What edits to a nanobody do at the surface of a DUF4429 domain-containing protein

The binder covers a patch of the target built from two neighbouring strands, the loops beside them and one face of a helix. The patch mixes greasy side chains with charged ones, both acidic and basic. The target is a DUF4429 domain-containing protein, possibly shown here as a single domain, and the binder is a nanobody. Nothing here has been tested at the bench: the structures are computed, and so is every judgement about binding.

Target sequence: MALFGGKDKEPEVEIFTAEPNERVFEFKKSKTIVRIDDYFIRIARKSNMSNMLLHGLDGEKSILLSAITAYQLKEPGATVGYLQLVYPGSADTKGGVFDAVKDENTVTFVKEDKQAILELKIAIETALKNKVQK
Starting nanobody: QVQLQESGGGLVQPGGSLRLSCAASGSLSNSLEVGWYRQVPGKERELVATIYFSGFKRFADSARGRFTISRGNAKNTVYLQMNNLKPEDTAVYYCWSRYYYYTSSDTWGQGTQVTVSS

This is the structural model for those sequences.
């Protein structure tokens, strides 16, 4: 028989909460989640974990914001658009939209995501400006 | 465009529970973040709890551990379950949503009164 240990019961805490300074961007058609905090940008796809929360998903890529040197943006047209992060050791997408769909450094989007991608672009540029101005 | 309507407010004794509901005129699946703010007269509106489409949640410190937030199956409702209510939780509770961080897009409901009094 184990003793209680004398501790009061703690209130249950939600284990999948966004941090106060974290921004979450969702791209529903591509099932991609982008999270940005003060130090990292993280890209994950929900297709591998249907009906599950983002935390702990396979294939989440975390990239230090300080390591990002550029981004490449292609607007949607006959094919999906994409935003690709460039950092040391990353590779450019050379095969167009089909390669971009599978690239861990890249977010694909459709015309309906135009405002969401503009918001993500602002977040990325803000992070890039902050590292220059430090 | 989306209109938000709260329900479930009322009078409750300290330690009691209430469940607030927010019905949207359309799907909330297009919103970046939906949830609840509250306002005591003479003060600014303050965060209570929000939920992202992905299921990520945010809580004010005062709500953490006592309140839970969830989305309804129809994707046009959001619920706030409030347990162990205290007199300081007395406020008008507003359903709220946003589509964007950097462009003004906040949408507010009309508010529902929650009063915690013995």
């Amino acid at each position: 028989m184990a003793l209680f240990g004398g501790k009061d019961k703690e209130p249950e805490v939600e284990i999948f909460t966004a941090e106060p300074n974290e921004r979450v961007f969702e791209f529903k058609k591509s099932k991609t989640i982008v999270r940005i905090d003060d130090y990292f940008i993280r890209i994950a796809r929900k297709s591998n974990m249907s009906n599950m929360l983002l935390h702990g998903l396979d294939g989440e890529k975390s990239i230090l914001l300080s390591a990002i040197t550029a981004y490449q943006l292609k607007e949607p047209g006959a094919t999906v658009g994409y935003l690709q992060l460039v950092y040391p050791g990353s590779a450019d997408t050379k095969g167009g939209v089909f390669d971009a769909v599978k690239d861990e450094n890249t977010v694909t989007f459709v015309k309906e995501d135009k405002q969401a991608i503009l918001e993500l672009k602002i977040a990325i540029e803000t992070a890039l400006k902050n590292k220059v101005q430090k | 465009q989306v209109q938000l309507q709260e329900s479930g407010g009322g009078l409750v004794q300290p330690g009691g529970s209430l469940r607030l509901s927010c019905a949207a005129s359309g799907s909330l699946s297009n919103s970046l973040e939906v949830g609840w703010y509250r306002q005591v007269p003479g003060k600014e509106r303050e965060l209570v709890a929000t939920i992202y489409f992905s299921g990520f949640k945010r809580f004010a410190d005062s709500a953490r551990g006592r309140f839970t937030i969830s989305r309804g199956n129809a994707k046009n409702t959001v619920y706030l379950q409030m347990n162990n209510l205290k007199p300081e939780d007395t406020a008008v509770y507003y359903c709220w949503s946003r589509y964007y961080y950097y462009t003004s897009s906040d949408t507010w409901g009309q508010g529902t009164q929650v009063t915690v009094s013995s």

Residues are numbered sequentially along each chain. In the starting model, the second binding loop (CDR2) does much of the work. The binder's Tyr52 packs on the target's Val24, Ser54 hydrogen-bonds to Glu26, Phe56 sits against Thr17, Ala18, Arg35 and Leu54, and Lys57 forms a salt bridge with Glu14. The third loop (CDR3) places Tyr100, Tyr101 and Tyr102 near the helix residues Gln115 and Glu119.

1. The variant with Phe56 to Tyr in CDR2 and Tyr102 to Thr in CDR3 is set against the starting design, and its binding to the target is predicted to be inferior. Phe56 packs on Thr17, Ala18, Arg35 and Leu54 of the target, while Tyr102 hydrogen-bonds to Arg23 and packs along the helix. The variant's own pose is too uncertain to show what replaces these contacts. Thr is much smaller than Tyr and may give up helix contact, but the two edits can't be separated. The starting design stays the best so far.

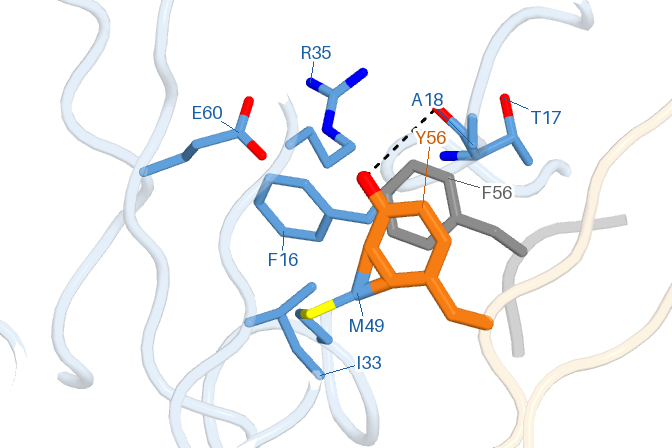
Phe56 to Tyr near target residues Phe16, Thr17, Ala18, Ile33 and Arg35, with the old side chain gray, the new one orange and the target blue. The close-ups each come from a single predicted structure, whose polar contacts are dashed; the text follows the consensus of the predictions, so the two can differ.

2. I'd call Tyr100 to Gln, in CDR3, a predicted winner for binding the target. Tyr100 packs on the helix residues Gln115 and Glu119; Gln100 only grazes Gln115. The binder also shifts. Its Tyr101 gives up Arg23 and its hydrogen bonds to Val24 and Glu119 but packs on Ala116, while Arg58 gains Glu19 and Phe59 pairs backbone to backbone with Ala18. The benefit may come from this resettling, since Gln100 itself touches less than Tyr did. Gln100 is carried forward.

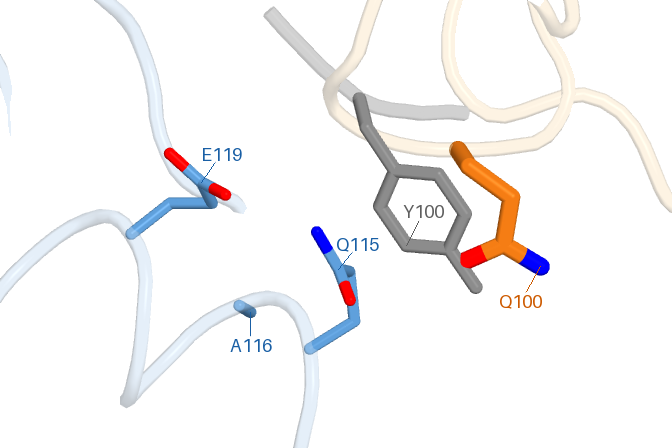
Tyr100 to Gln beside target residues Gln115, Ala116 and Glu119.

3. Introduced into this binder together, Ser54 to Leu and Phe56 to Ile, both in CDR2, are a predicted improvement for binding. Ser54 hydrogen-bonds to Glu26 through both side chain and backbone. Leu54 keeps the backbone bond, adds one to Lys46, and packs on Glu26, Lys31 and Ile33. Ile56 retains Phe16, Thr17, Ile33 and Arg35 but leaves Ala18 and Val24. The added greasy contact at 54 probably helps, though the pair doesn't show how much each edit contributes. Both are carried forward.

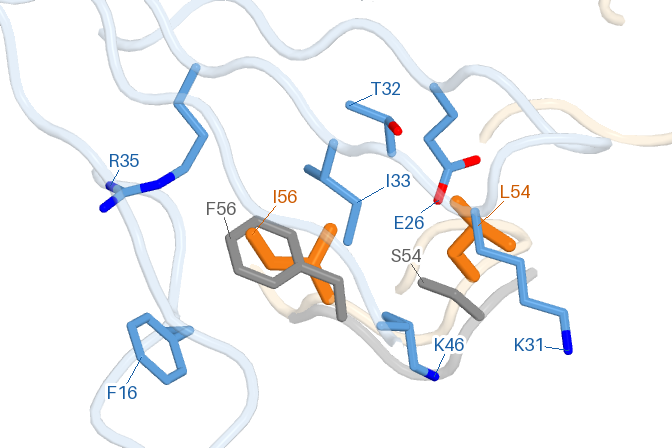
Ser54 to Leu and Phe56 to Ile near target residues Phe16, Glu26, Lys31, Ile33 and Lys46.

4. The Phe59 to Tyr variant, in CDR2, is set against the best design so far, and its binding to the target is predicted to be indistinguishable. Phe59 packs on Thr17; Tyr59 instead makes light contact with Glu14, Ala18 and Pro20. The two side chains are both aromatic and similar in size, which may be why little changes. Phe59 stays.

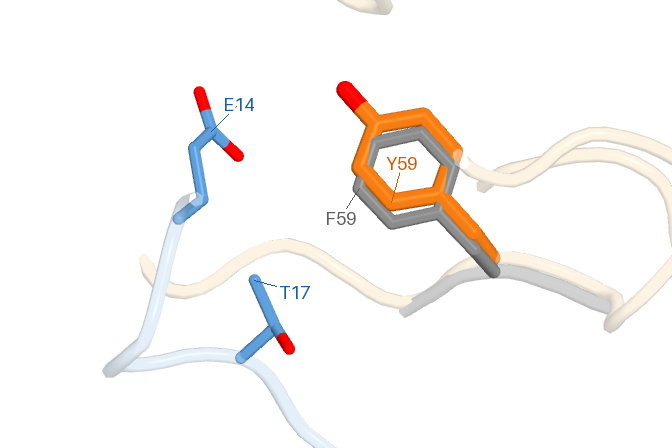
Phe59 to Tyr near target residues Glu14 and Thr17.

5. I'd call Ile56 to Ala in CDR2 with Gln100 to Ser in CDR3 a predicted loser for binding the target. Ala56 still reaches Phe16 and Ile33 but no longer packs on Thr17 or Arg35, and the binder's Arg58 loses Ala18. Ser100, like Gln100, merely brushes Gln115. The smaller Ala probably fills less of the space at 56, but a contribution from Ser100 can't be excluded. Neither edit is kept.

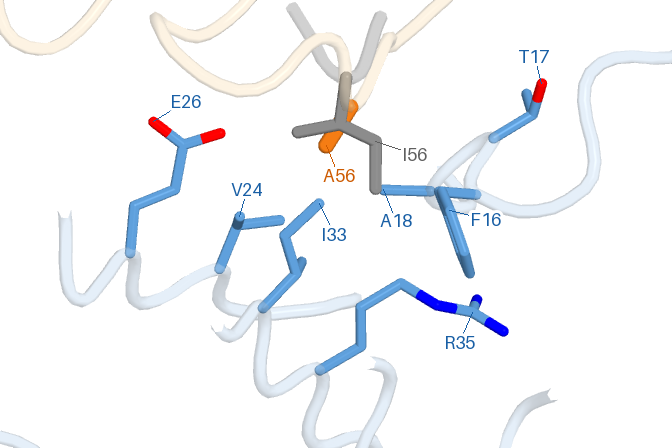
Ile56 to Ala near target residues Phe16, Thr17, Ile33 and Arg35.

6. Introduced into this binder, Ile56 to Thr is a large predicted setback for binding. Here the CDR2 position is tested alone. Ile56 packs on Phe16, Thr17, Ile33 and Arg35, whereas the Thr56 variant has no pose reliable enough to read contacts from. Thr brings a polar hydroxyl to a spot lined partly by Phe16 and Ile33, a likely mismatch. Ile56 stays.

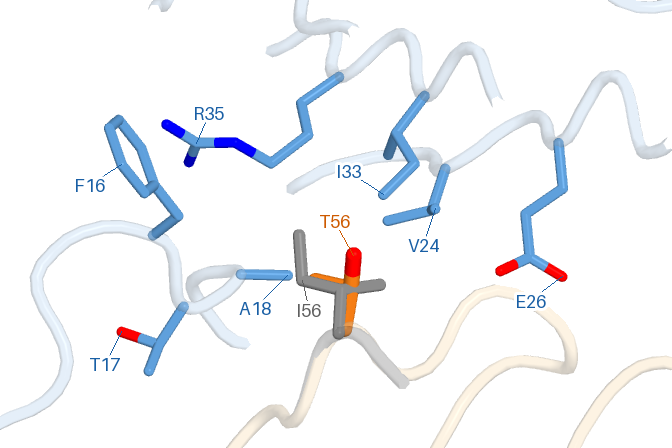
Ile56 to Thr, laid onto the earlier pose, near target residues Phe16, Thr17, Ile33 and Arg35.

7. The variant with Leu54 to Ile and Arg58 to Asn, both in CDR2, is set against the best design so far, and its binding to the target is predicted to be far inferior. Leu54 packs on Glu26, Lys31 and Ile33. Arg58 packs on Ala18 and Pro20, and its side chain hydrogen-bonds to the backbone of Glu19, Pro20 and Glu22. No trustworthy pose shows what survives. Asn is shorter than Arg and uncharged, so it may not reach those partners, but the blame can't be divided. Leu54 and Arg58 stay.

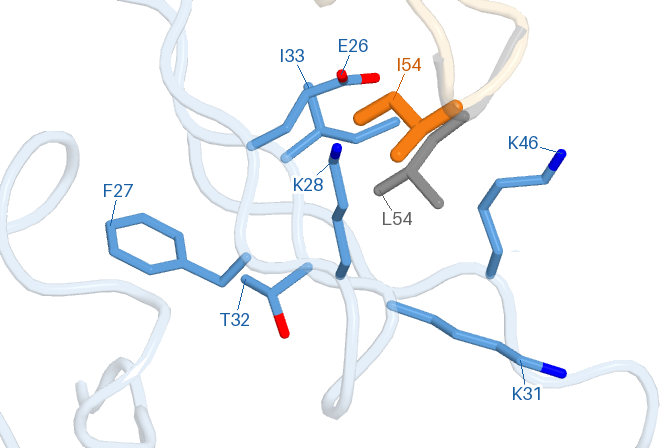
Leu54 to Ile, laid onto the earlier pose, near target residues Glu26, Lys31, Ile33 and Lys46.

8. I'd call Tyr52 to His with Phe59 to Pro, both in CDR2, a clear predicted loser for binding the target, by a large margin. Tyr52 packs on Val24 and Glu26, and Phe59 on Thr17. The variant's placement is too doubtful to trace either contact. Pro is rigid and could disturb the loop, while His is smaller and more polar than Tyr; this pair can't say which matters. Neither edit is kept.

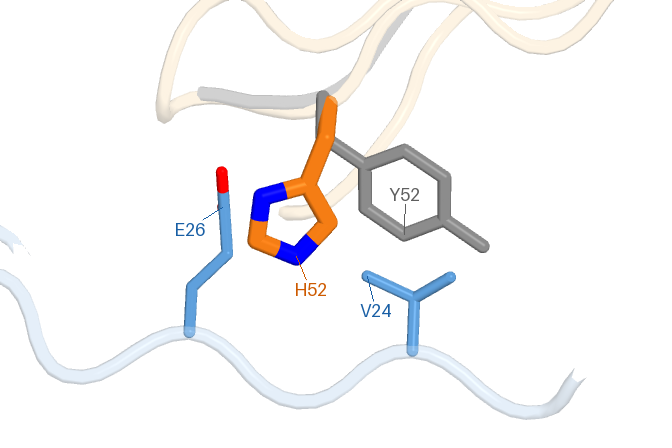
Tyr52 to His, laid onto the earlier pose, near target residues Val24 and Glu26.

9. Introduced into this binder alone, Tyr52 to His is a large predicted setback for binding. The edit is therefore damaging without any help from Pro59. Tyr52's ring packs on Val24 and Glu26, and the model can't place the His52 variant with confidence. The smaller, more polar ring of His probably covers Val24 less well. Tyr52 stays.

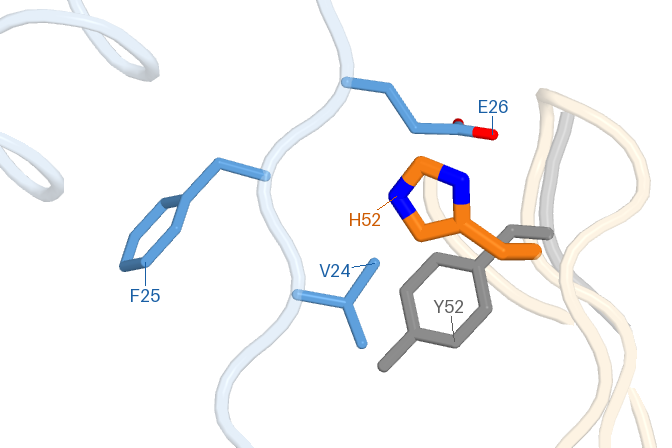
Tyr52 to His, laid onto the earlier pose, near target residues Val24, Phe25 and Glu26.

10. The variant with Leu32 to His in CDR1 and Leu54 to Met in CDR2 is set against the best design so far, and its binding to the target is predicted to be indistinguishable. Leu32 scarcely meets Glu26, while His32 hydrogen-bonds to the backbone of Val24. Met54 keeps Leu54's contacts and adds packing on Lys28 and Lys46. Against this, the binder's Arg58 loses hydrogen bonds to the backbone of Glu19 and Glu22. Gains and losses may roughly cancel. Neither edit is carried forward.

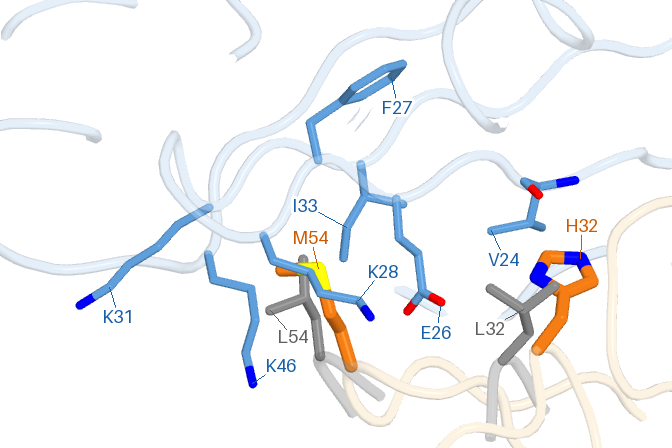
Leu32 to His and Leu54 to Met near target residues Val24, Glu26, Lys28, Lys31, Ile33 and Lys46.

11. I'd call Tyr101 to Arg, in CDR3, neutral for binding the target, as far as the prediction goes. In the best design so far, Tyr101 makes only slight contact with Gln115, and Arg101 makes no lasting contact at all. With so little to lose, even a change from aromatic to charged seems to cost nothing. Tyr101 stays.

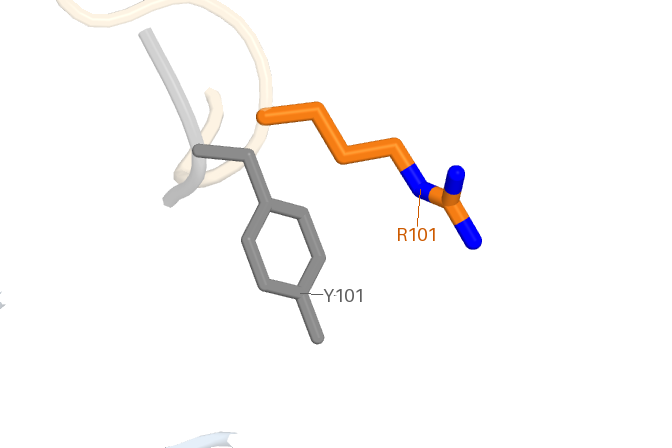
Tyr101 to Arg, with the old binder laid onto the new pose and no target residue close enough to draw.

12. Introduced into this binder, Arg58 to His is a large predicted setback for binding. Arg58, in CDR2, packs on Ala18 and Pro20 and hydrogen-bonds to the backbone of Glu19, Pro20 and Glu22. His58 keeps only Ala18 and the bond to Glu19, and the binder's Leu47 also loses Pro20. His is shorter than Arg, which likely explains the lost reach. Arg58 stays.

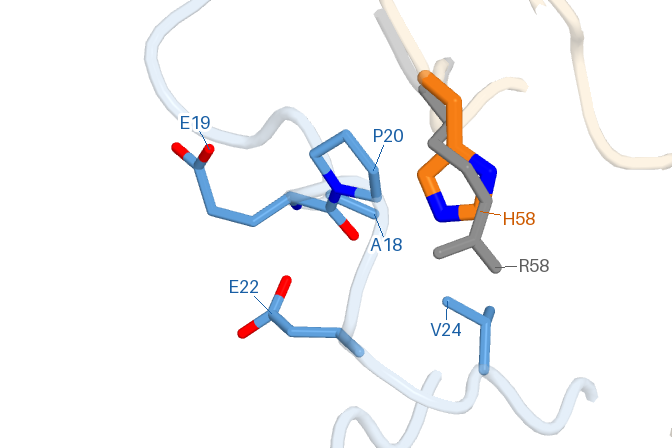
Arg58 to His near target residues Ala18, Glu19, Pro20 and Glu22.

13. The Ile56 to Pro variant, in CDR2, is set against the best design so far, and its binding to the target is predicted to be far inferior. Ile56 packs on Phe16, Thr17, Ile33 and Arg35; for Pro56 there is no dependable pose. Pro is nonpolar, so polarity isn't the problem here; its rigid ring may not suit this stretch of loop. Ile56 stays.

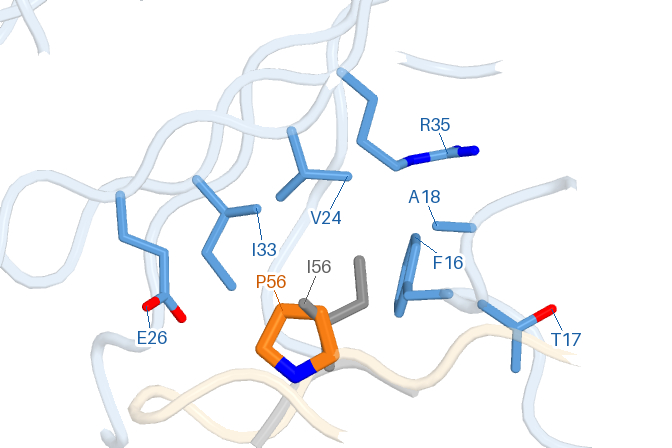
Ile56 to Pro, laid onto the earlier pose, near target residues Phe16, Thr17, Ile33 and Arg35.

14. I'd call Tyr52 to Asp with Leu54 to Gly, both in CDR2, a predicted loser for binding the target, and a heavy one. Tyr52 packs on Val24 and Glu26, Leu54 on Glu26, Lys31 and Ile33. The variant's pose is unreliable, so the new contacts are unknown. Asp52 would bring negative charge towards Glu26, and Gly54 has no side chain to pack; either could hurt, and they aren't separated. Tyr52 and Leu54 stay.

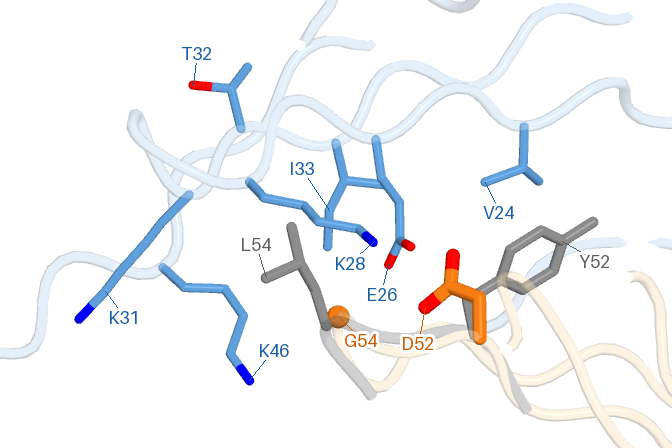
Tyr52 to Asp and Leu54 to Gly, laid onto the earlier pose, near target residues Val24, Glu26, Lys31 and Ile33.

15. Introduced into this binder, Leu54 to His is a large predicted setback for binding. The binder moves, and His54 packs on the target's Leu57 instead of Glu26, Lys31 and Ile33. The backbone hydrogen bonds from position 54 to Glu26 and Lys46 go too, as does Phe53's to Glu26. Tyr52 gains a hydrogen bond to Glu22, evidently not enough to compensate. His is more polar than Leu and probably suits the Ile33 site poorly. Leu54 stays.

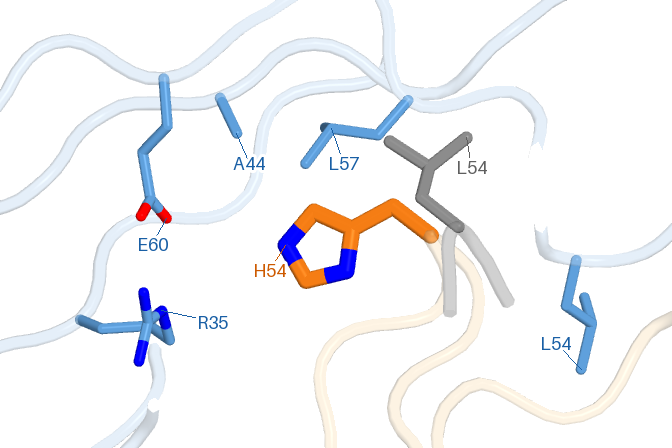
Leu54 to His, with the old binder laid onto the new pose, near target residues Arg35, Leu54 and Leu57.

16. The variant with Tyr52 to Leu in CDR2 and Gln100 to Ser in CDR3 is set against the best design so far, and its binding to the target is predicted to be inferior. Leu52 still packs on Val24 and Glu26, and Ser100 gains a hydrogen bond to Glu119. As the pose shifts, the binder's Tyr101 gains Arg23, Val24 and Glu119, but Ile56 loses Arg35 and Arg58 loses its bond to Pro20. These contacts don't clearly explain the result. Neither edit is kept.

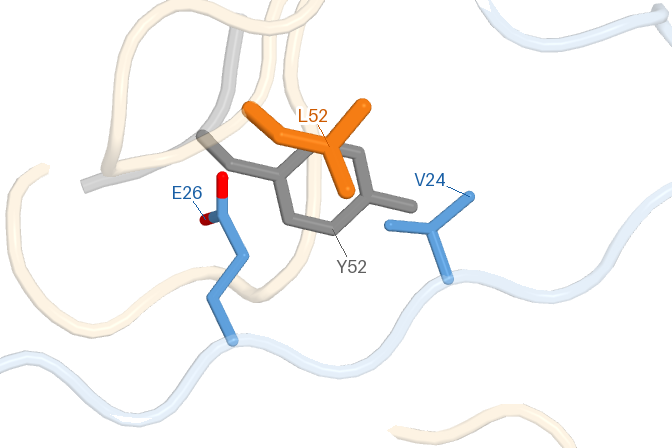
Tyr52 to Leu near target residues Val24 and Glu26.

17. I'd call Tyr52 to Asn with Arg58 to Gln, both in CDR2, a predicted loser for binding the target, again by a wide margin. Tyr52 packs on Val24 and Glu26, and Arg58 holds Ala18, Pro20 and the nearby loop backbone. No pose is firm enough to show their replacements. Asn has no aromatic ring and Gln no charge, so both could weaken the contact, in unknown shares. Tyr52 and Arg58 stay.

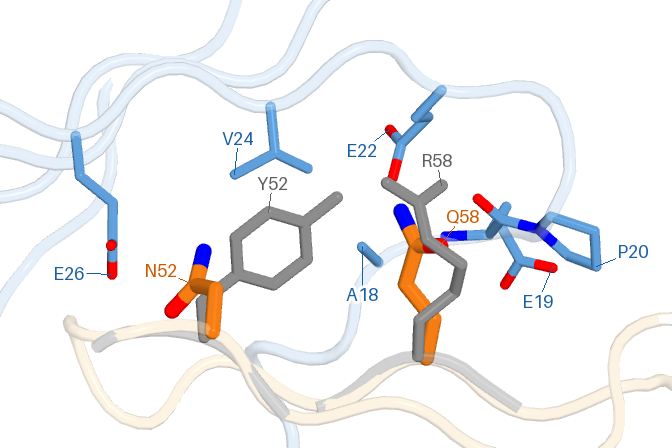
Tyr52 to Asn and Arg58 to Gln, laid onto the earlier pose, near target residues Ala18, Glu19, Pro20, Glu22, Val24 and Glu26.

18. Introduced into this binder together, Tyr52 to Phe and Phe53 to Gln, both in CDR2, are a predicted improvement for binding. Phe52 packs on Val24 and Glu26 just as Tyr52 does. Gln53 keeps the backbone hydrogen bond to Glu26 but gives up packing on Lys28. The binder's Arg58 gains Glu19 and loses its bond to Pro20. Phe52 preserves the aromatic ring, which fits the unchanged packing, but the contacts don't account for the gain or assign it to either edit. Both are carried forward.

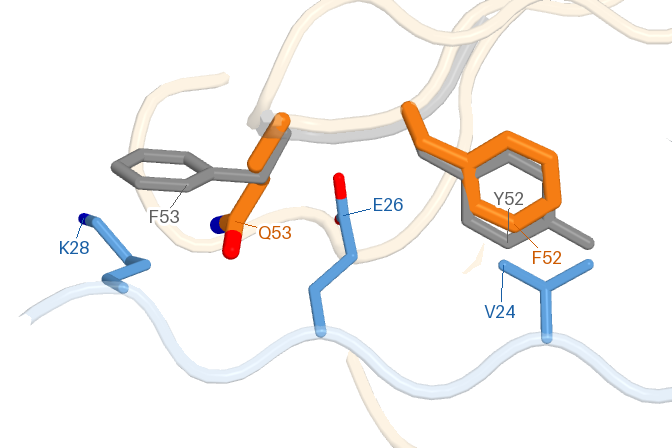
Tyr52 to Phe and Phe53 to Gln, with the old binder laid onto the new pose, near target residues Val24, Glu26 and Lys28.

This last variant is the best of the run, predicted to bind far better than the starting design, with moderate confidence in its interface. It carries Phe52, Gln53, Leu54, Ile56 and Gln100.

Final nanobody: QVQLQESGGGLVQPGGSLRLSCAASGSLSNSLEVGWYRQVPGKERELVATIFQLGIKRFADSARGRFTISRGNAKNTVYLQMNNLKPEDTAVYYCWSRYQYYTSSDTWGQGTQVTVSS

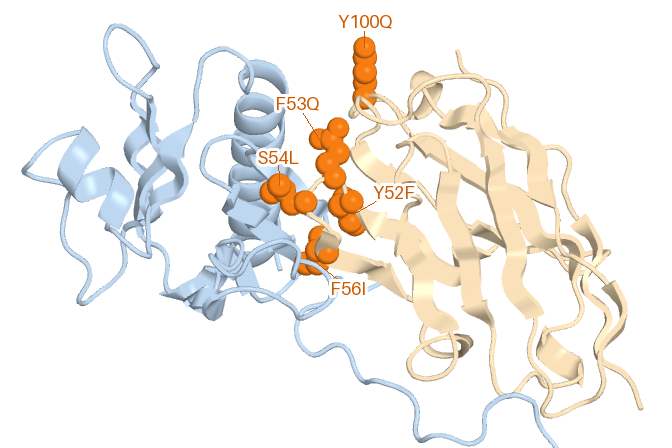
The whole final complex, with the target pale blue, the binder pale orange and the side chains that differ from the start shown as orange spheres.

What the predictions favor is a CDR2 that lays greasy side chains on the strands and basic ones by the acidic loops. Position 52 wants an aromatic ring, Phe or Tyr, against Val24 and Glu26. His fails there alone; Asp, Asn and Leu do poorly only in pairs. Position 54 wants a long, flexible greasy side chain, Leu or perhaps Met, over Lys31 and Ile33; His is to be avoided, and Ile and Gly are suspect. Position 56 favors Ile against Phe16 and Ile33, while Thr and Pro each fail alone. Position 58 wants Arg to hold the loop from Ala18 to Glu22: His falls short, and Asn and Gln are doubtful. Lys57, which pairs with Glu14, and Arg64, which pairs with Glu19 in the final model, were never varied, but their charges suit their partners.

The CDR3 side is less demanding. Gln beats Tyr at position 100, Ser there remains unsettled, and position 101 tolerates Arg. Position 59 accepts Phe or Tyr, with Pro untested alone. Gln53 is favored only alongside Phe52, so its own value remains open.